The starting design is a 63-residue minibinder with two helices, both lying against a DUF177 domain-containing protein from Periweissella. The target sequence may cover just one domain of that protein.

Target: MKWSLLELRKYKEEALQITETLDLKEDVLKRFPEFILDVTPVEVQGFLEYRNEDVYIHAHVTGQMVVPSSRSLKPVDLPLDFDIDETYTSDESHLDRYEITDSVILLDNDVLNFDEAVEEYLLLQIPLQILAEDEDEDDIKLPSGHDWEVVTEQQLEAQKAETTTIDPRLAKLKDLFPDQD

Starting design: DERRLKNFIDRIFRRLRRRIFRVVSAPGFRPEERFARILYLFFRFLRLIDMLRQIFARYRKRR

A model of the two together, with the target as the first chain:
């Protein structure tokens, strides 16, 4: 999905609804072969708003990719389920309109390449450590006191989760940062 | 070219900066939980720096 900012002016009064399946595999493997081994077509659902010469996109992205294990470099499946909330501008003076908590991208030209934005967000989904299903989370030297020995993802989640948790792989990553919005 | 690499790096830093700010400023955490989040953030920065360095090295090889 790719637009000029000029053609998006027609959405000044009404948002463009986005429901698309993106086949990003060829481009992802060309751009990031060291980090992403495969990716399924991704489903994108959201909208685009034209706002005072800037463009805002909200997109919910789902799919799956394969990344190398942090330990062995073995292929590991990584589910994709994330949101993009991002503003695009071609005018550097517009950056003053936004807060530090806003994601604002300055375009090099008047072209918004959303496929590339999604591809770049795939890099940001890769966790710090990822292991295959058959790999042990052996003795990682976690910071610990005696009463809060954070041991594994399951144990960390369970101790905290007498308040929470469901799927340890998903809950583990989301507990470290509330990637809400 | 070098401009495209710079712009790519800038986009990654802008997105990461937002995520980091949300992690650091999230309410409702005890001091030990904030410490763990700061450590996680630190290691995420190291991984991001290494990732950017590898991308940059590949770009230089092609020149």
């Amino acid at each position: 999905m790719k637009w000029s900012l000029l053609e998006l002016r027609k959405y000044k009064e009404e948002a463009l609804q986005i429901t698309e399946t993106l086949d990003l595999k060829e481009d992802v493997l060309k751009r990031f072969p060291e980090f992403i081994l495969d990716v399924t077509p991704v489903e994108v659902q959201g909208f685009l708003e034209y706002r005072n010469e800037d463009v805002y996109i909200h997109a919910h992205v789902t799919g799956q990719m394969v990344v190398p294990s942090s330990r062995s470099l073995k292929p590991v499946d990584l589910p994709l389920d994330f949101d993009i909330d991002e503003t695009y501008t071609s005018d550097e003076s517009h950056l003053d309109r936004y807060e530090i908590t806003d994601s604002v991208i300055l375009l090099d030209n008047d072209v918004l390449n959303f496929d590339e934005a999604v591809e770049e967000y795939l890099l940001l989904q890769i966790p710090l450590q990822i292991l295959a299903e058959d790999e042990d989370e052996d003795d990682i030297k976690l910071p610990s006191g005696h009463d809060w020995e954070v041991v594994t993802e399951q144990q960390l989640e369970a101790q905290k989760a007498e308040t929470t948790t469901i799927d340890p792989r998903l809950a583990k990553l989301k507990d470290l940062f509330p990637d809400q919005d | 070219d070098e401009r495209r690499l710079k712009n790519f790096i800038d986009r990654i830093f802008r997105r990461l900066r937002r995520r980091i700010f949300r992690v650091v400023s999230a309410p409702g955490f005890r001091p030990e939980e904030r410490f763990a989040r700061i450590l996680y953030l630190f290691f995420r920065f190291l991984r991001l720096i290494d990732m950017l360095r590898q991308i940059f090295a590949r770009y230089r090889k092609r020149r």

Binder helix 1 uses Arg11 and Arg15 to reach the acidic target residue Glu120, with Arg15 also reaching Glu86. Binder helix 2 runs past the target's hydrophobic Leu128, Leu123 and Phe35, and its Arg58 pairs with target Glu34. Each variant below is built on, and compared with, the working design, meaning the best one so far. All structures are computed models, so every effect on binding is a prediction rather than a measurement.

## Variant 1: p.Arg3Gln

Binder Arg3, early in helix 1, only grazes target Asp108. With glutamine here, the design ranks about the same. Gln3 finds no lasting partner, which suggests that the glancing contact contributes little. The swap is not kept.

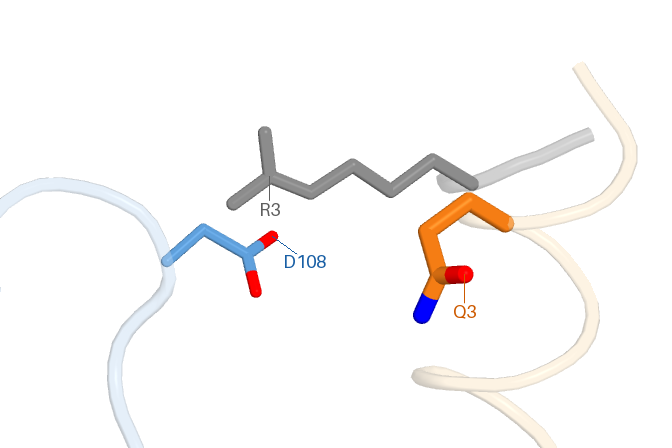
The p.Arg3Gln swap near Asp108, with the old side chain in gray, the new one in orange and the target in blue. These views use one predicted model apiece and draw its polar contacts as dashes; only those that persist from model to model count as bonds in the text.

## Variant 2: p.Arg14Tyr and p.Tyr40Leu

In helix 1, Arg14 brushes target Leu95 and Val104, while in helix 2, Tyr40 rests against target Leu128 and Phe177. The modelled interaction gets weaker, and both swaps are dropped. Neither new side chain holds on to the target. Losing the aromatic contact is a possible cause, but the two effects cannot be separated.

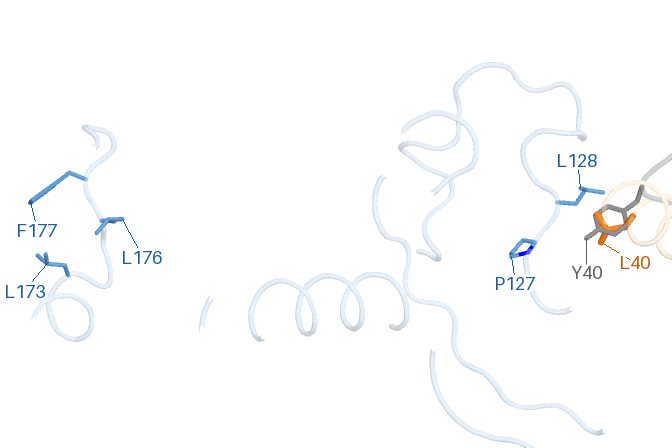
The p.Tyr40Leu swap with target Leu128 and Phe177.

## Variant 3: p.Arg22Lys and p.Tyr40Leu

Arg22 in helix 1 has no regular partner, and Tyr40 again starts against target Leu128 and Phe177. The ranking hardly moves, so the working design stays. Lys22 skims target Asp85, Leu40 is out of contact, and the binder resettles with its Arg18 forming a salt bridge to target Asp102. Tyr40 therefore looks replaceable in this setting, though the new pose may compensate for its loss.

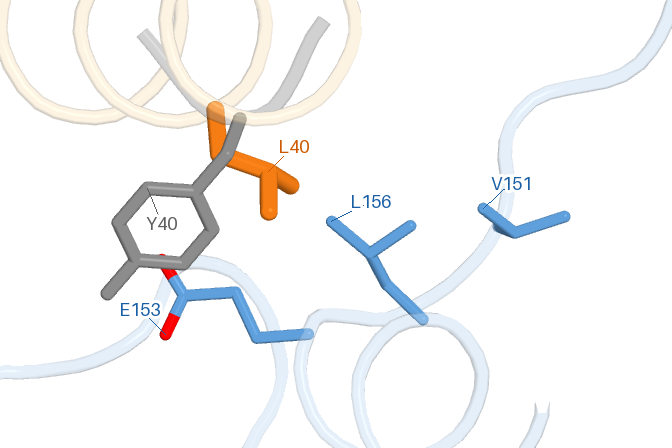
The p.Tyr40Leu swap, with the old binder laid onto the new pose, near target Val151, Glu153 and Leu156.

## Variant 4: p.Arg22Met

The unengaged Arg22 now becomes methionine. No clear change in rank follows, and the swap is set aside. Met22 reaches target Thr101, but binder Arg15 loses its packing against target Glu86 and binder Arg18 its hydrogen bond to the target's Asp85 backbone. Gain and losses may cancel.

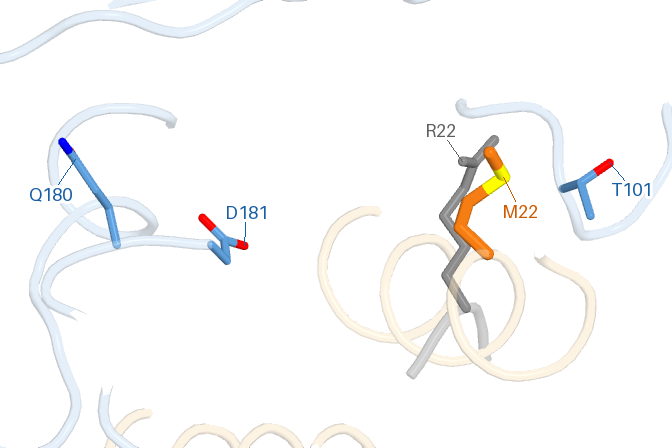
The p.Arg22Met swap beside target Thr101.

## Variant 5: p.Gln54Met

Gln54 in helix 2 leans on Phe35 in a target loop. The methionine variant ranks level with the working design and is not adopted. Although methionine generally suits an aromatic neighbor, the binder moves and Met54 makes no consistent contact.

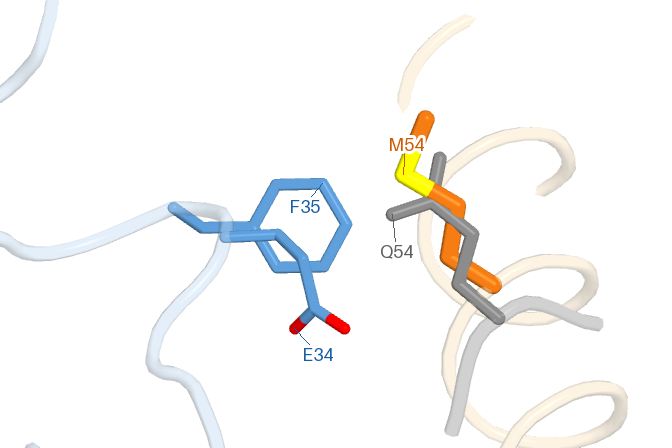
The p.Gln54Met swap near target Glu34 and Phe35.

## Variant 6: p.Arg15Ile

Arg15 in helix 1 forms salt bridges with target Glu86 and Glu120 and lies against Tyr121 and Leu124. This variant ranks worse and is discarded. The binder can no longer be placed reliably, so its new contacts are unknown. A short, uncharged isoleucine presumably cannot replace arginine's combination of reach and positive charge.

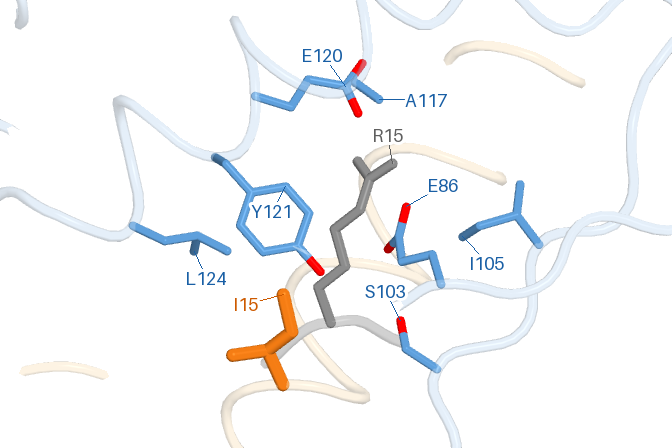
The p.Arg15Ile swap among target Glu86, Glu120, Tyr121 and Leu124.

## Variant 7: p.Arg18Tyr and p.Leu39Asn

Arg18 in helix 1 hydrogen-bonds to the backbone of target Asp85 and touches Thr101 and Ser103. Leu39 in helix 2 has no settled target contact. The modelled interaction is essentially unchanged, and neither swap is retained. In an adjusted pose, Tyr18 lies against target Asp102 and Ser103, while Asn39 grazes Glu149, Leu170 and Leu173. The hydrogen bond from Arg18 appears dispensable here.

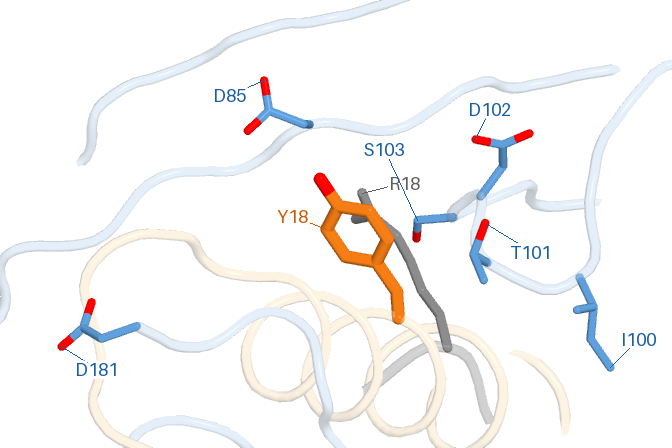
The p.Arg18Tyr swap near target Asp85, Asp102 and Ser103.

## Variant 8: p.Phe8Met and p.Arg44Gln

Phe8 in helix 1 sits against target Phe32 and Glu120. Arg44 in helix 2 hydrogen-bonds to the backbone of target Leu124 and touches Leu128. The pair ranks better, and both swaps enter the working design.

Met8 keeps the same partners. Gln44 still touches target Leu128, but its hydrogen bond goes to the backbone of Ile126. Elsewhere, binder Arg4 gains a salt bridge to target Glu116, and binder Leu48 meets target Leu124. Slimmer or shorter side chains may let the helices seat more comfortably, but neither swap can be credited alone.

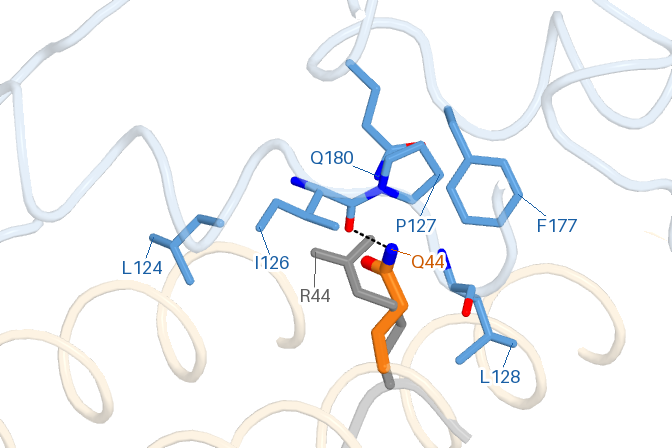
The p.Arg44Gln swap with target Leu124, Ile126 and Leu128.

## Variant 9: p.Met8Gln

Met8, lying against target Phe32 and Glu120, gives way to a polar side chain of similar length. The modelled interaction weakens, so methionine stays. Gln8 keeps both neighbors and adds a hydrogen bond to target Arg31, but the binder moves and its Leu48 leaves target Leu124. Position 8 seems to prefer a nonpolar group beside the target's ring, even over an extra hydrogen bond.

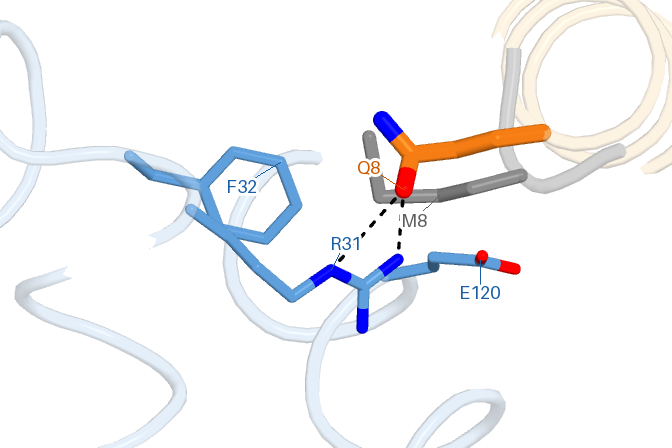
The p.Met8Gln swap with target Arg31, Phe32 and Glu120.

## Variant 10: p.Leu16Phe

Leu16 in helix 1 makes no sustained contact with the target. With phenylalanine, the design ranks far better, and the swap is carried forward.

Phe16 itself only brushes target Leu124. The binder settles differently, bringing its Arg19 against target Leu124 and its Phe21 against Thr101, while binder Arg18 and Gln44 give up some contacts. So light a touch does not explain so large a gain. The bigger ring may act indirectly, by changing how the helices sit.

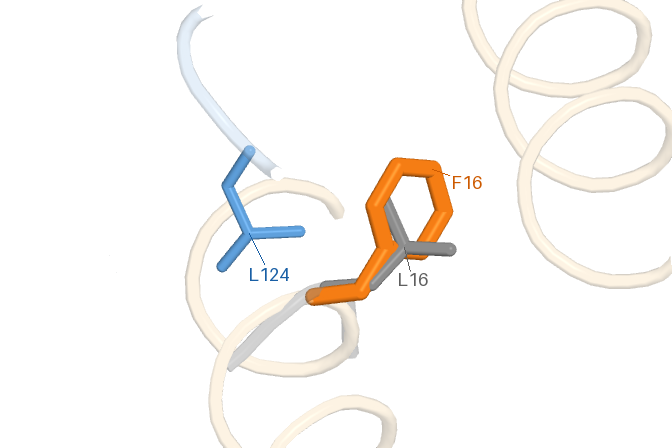
The p.Leu16Phe swap near target Leu124, with the old binder laid onto the new pose.

## Variant 11: p.Phe43Ala

Phe43 in helix 2 rests on target Leu128. Trimming it to alanine leaves the rank much as it was, and the working design keeps phenylalanine. Ala43 still touches that leucine, so the full ring is apparently unnecessary.

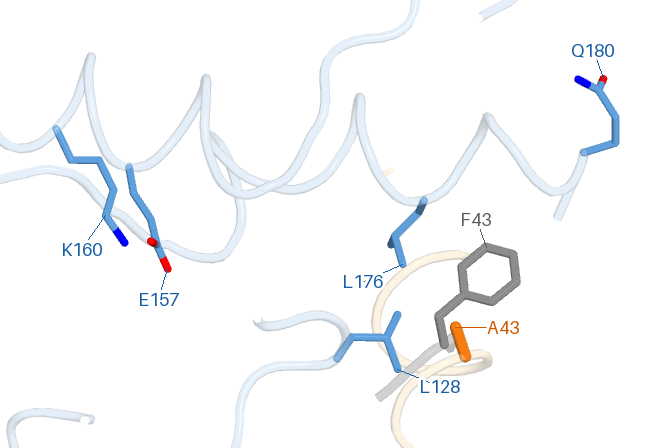
The p.Phe43Ala swap beside target Leu128.

## Variant 12: p.Asp1Gly and p.Arg17Leu

Asp1, at the binder's loop-like start, has no target partner, whereas Arg17 in helix 1 touches target Ile100. The variant ranks neither better nor worse and is left behind. Both new residues are out of contact, but as the binder repositions, its Arg18 picks up target Thr101 and Asp102, perhaps offsetting the loss.

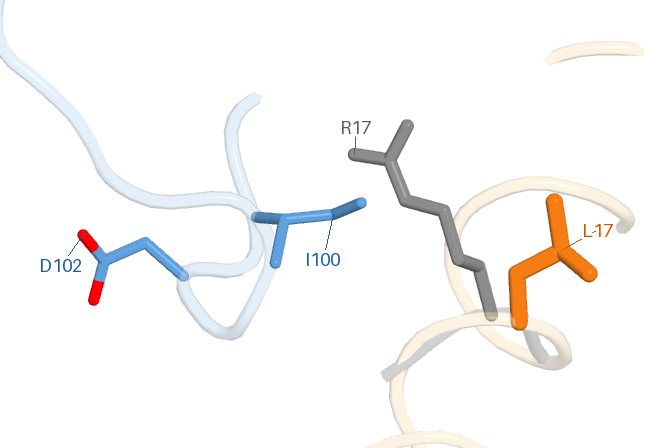
The p.Arg17Leu swap near target Ile100 and Asp102.

## Variant 13: p.Phe43Ala and p.Met51Lys

Both positions are in helix 2, with Phe43 on target Leu128 and Met51 against target Phe35 and Leu123. Together the swaps rank worse and are rejected.

Ala43 retains its contact. Lys51 stays by target Phe35 and hydrogen-bonds to the Glu34 backbone, but leaves Leu123. The binder moves, and its Leu48 loses target Leu124. Since p.Phe43Ala alone makes little difference, lysine is the likely cause, its charge being poorly suited to this hydrophobic patch.

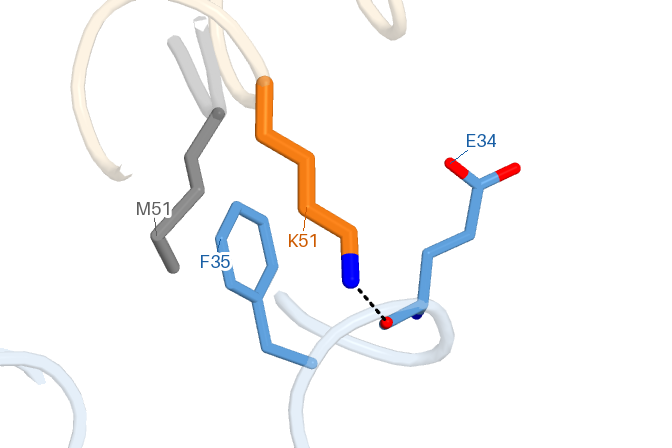
The p.Met51Lys swap near target Glu34 and Phe35, with the old binder laid onto the new pose.

## Variant 14: p.Phe21Trp

Phe21 in helix 1 contacts Ile100 and Thr101 in a target loop. The modelled interaction holds steady with tryptophan, which is not taken forward. Trp21 touches only target Thr101, so the larger ring seems tolerated without finding more to grip.

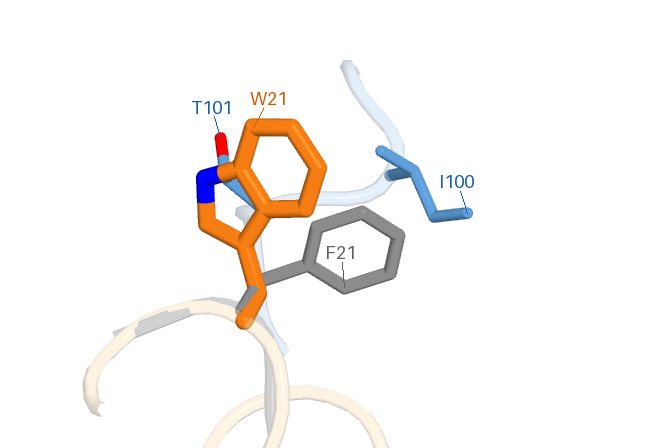
The p.Phe21Trp swap beside target Ile100 and Thr101.

## Variant 15: p.Ile12Pro and p.Gln44Met

Ile12 in helix 1 lies against target Glu120, and Gln44 in helix 2 by now only skims target Leu128. The modelled interaction becomes much weaker, and neither swap survives.

Met44 rests on target Leu128, but Pro12 loses contact, and in the altered pose binder Met8 leaves target Phe32 and Glu120. Proline lacks the backbone NH needed for helical hydrogen bonding, so a disturbed helix 1 is plausible, though neither swap is tested alone.

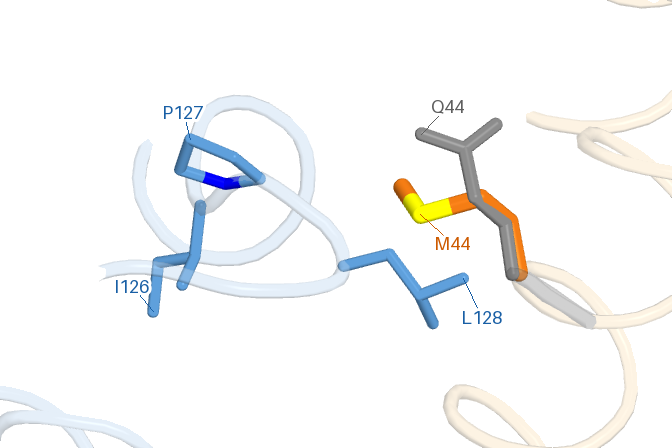
The p.Gln44Met swap with target Ile126, Pro127 and Leu128.

## Variant 16: p.Arg15Glu and p.Gln54Met

Arg15 bridges to target Glu86 and Glu120 while touching Ala117, Tyr121 and Leu124, and Gln54 leans on target Phe35. This combination ranks far worse and is abandoned.

The binder is displaced, with Glu15 keeping only target Leu124 and Met54 contacting target Phe35. An acid placed near two target acids probably trades attraction for repulsion. That reading fits the earlier setback with isoleucine, and the neutral result of p.Gln54Met on the starting design.

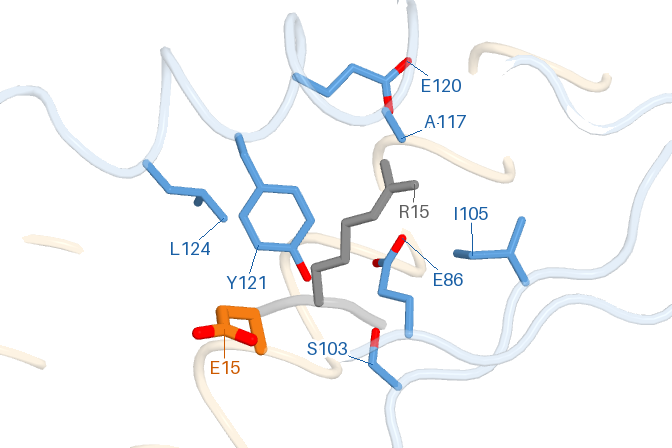
The p.Arg15Glu swap among target Glu86, Glu120, Tyr121 and Leu124.

## Variant 17: p.Leu48Val

Leu48 in helix 2 meets target Leu124. Valine ranks worse, so leucine remains. Val48 touches target Leu123 instead. Its shorter side chain may fill the space less well, and its branching close to the backbone is also less favorable in a helix.

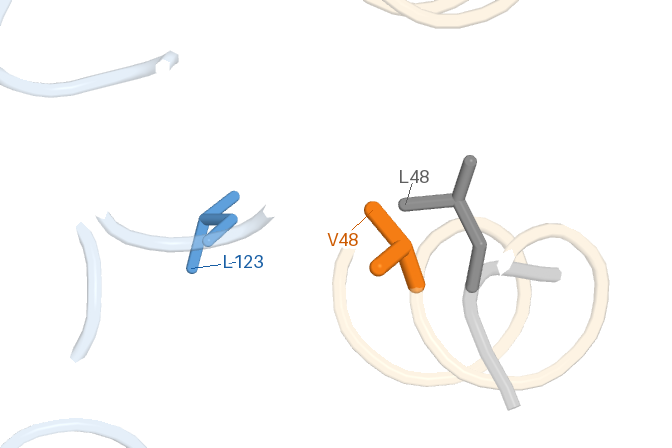
The p.Leu48Val swap near target Leu123, with the old binder laid onto the new pose.

## Variant 18: p.Glu32Val

Binder Glu32 in helix 2 does not engage the target. The ranking is about the same with valine, and the working design is unchanged. Val32 also makes no lasting contact. Binder Glu33 and Arg37 newly reach target Leu176, without evident benefit.

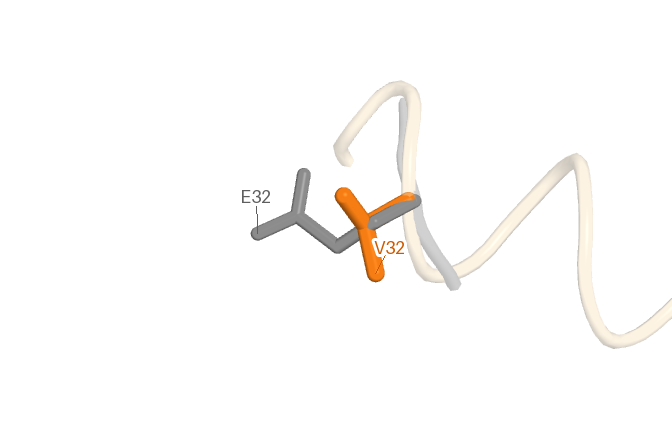
The p.Glu32Val swap, with the old binder laid onto the new pose and no target residue close enough to draw.

## What the predictions favor

The best design overall is variant 10, carrying p.Phe8Met, p.Leu16Phe and p.Arg44Gln. It ranks far better than the start, and its interface is predicted with confidence.

Final design: DERRLKNMIDRIFRRFRRRIFRVVSAPGFRPEERFARILYLFFQFLRLIDMLRQIFARYRKRR

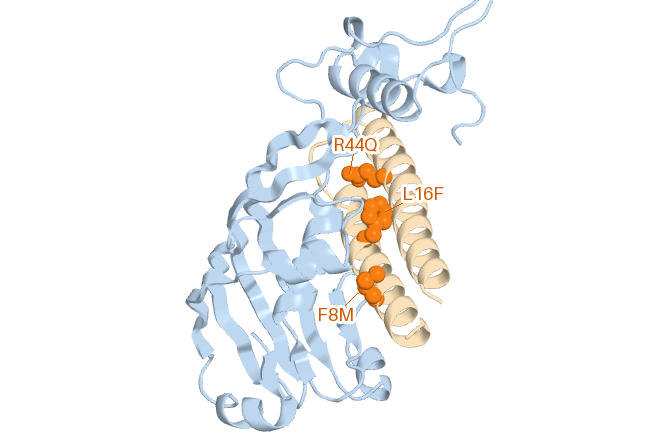
The final complex, with the target pale blue, the binder pale orange and the side chains that differ from the start as orange spheres.

On helix 1, the predictions favor a long, positive side chain at position 15, where arginine reaches target Glu86 and Glu120. They prefer nonpolar methionine to glutamine at position 8, beside target Phe32, and phenylalanine to leucine at position 16, near target Leu124. Binder Arg11 and Arg19 also engage the target, but their importance is untested.

On helix 2, they favor hydrophobic side chains with enough reach: leucine at 48 against target Leu124, and methionine at 51 against target Phe35 and Leu123. Glutamine at 44 is supported only together with Met8. Binder Arg47 and Arg58 supply backbone hydrogen bonds, and Ile55 meets target Phe32 and Phe35, all likewise untested. Binder positions 3, 21, 22, 32, 43 and 54 tolerate the single swaps tried.

The models argue against removing or reversing the charge at binder position 15, putting polar or charged groups at 8 or 51, shortening Leu48 and, less certainly, placing proline within helix 1.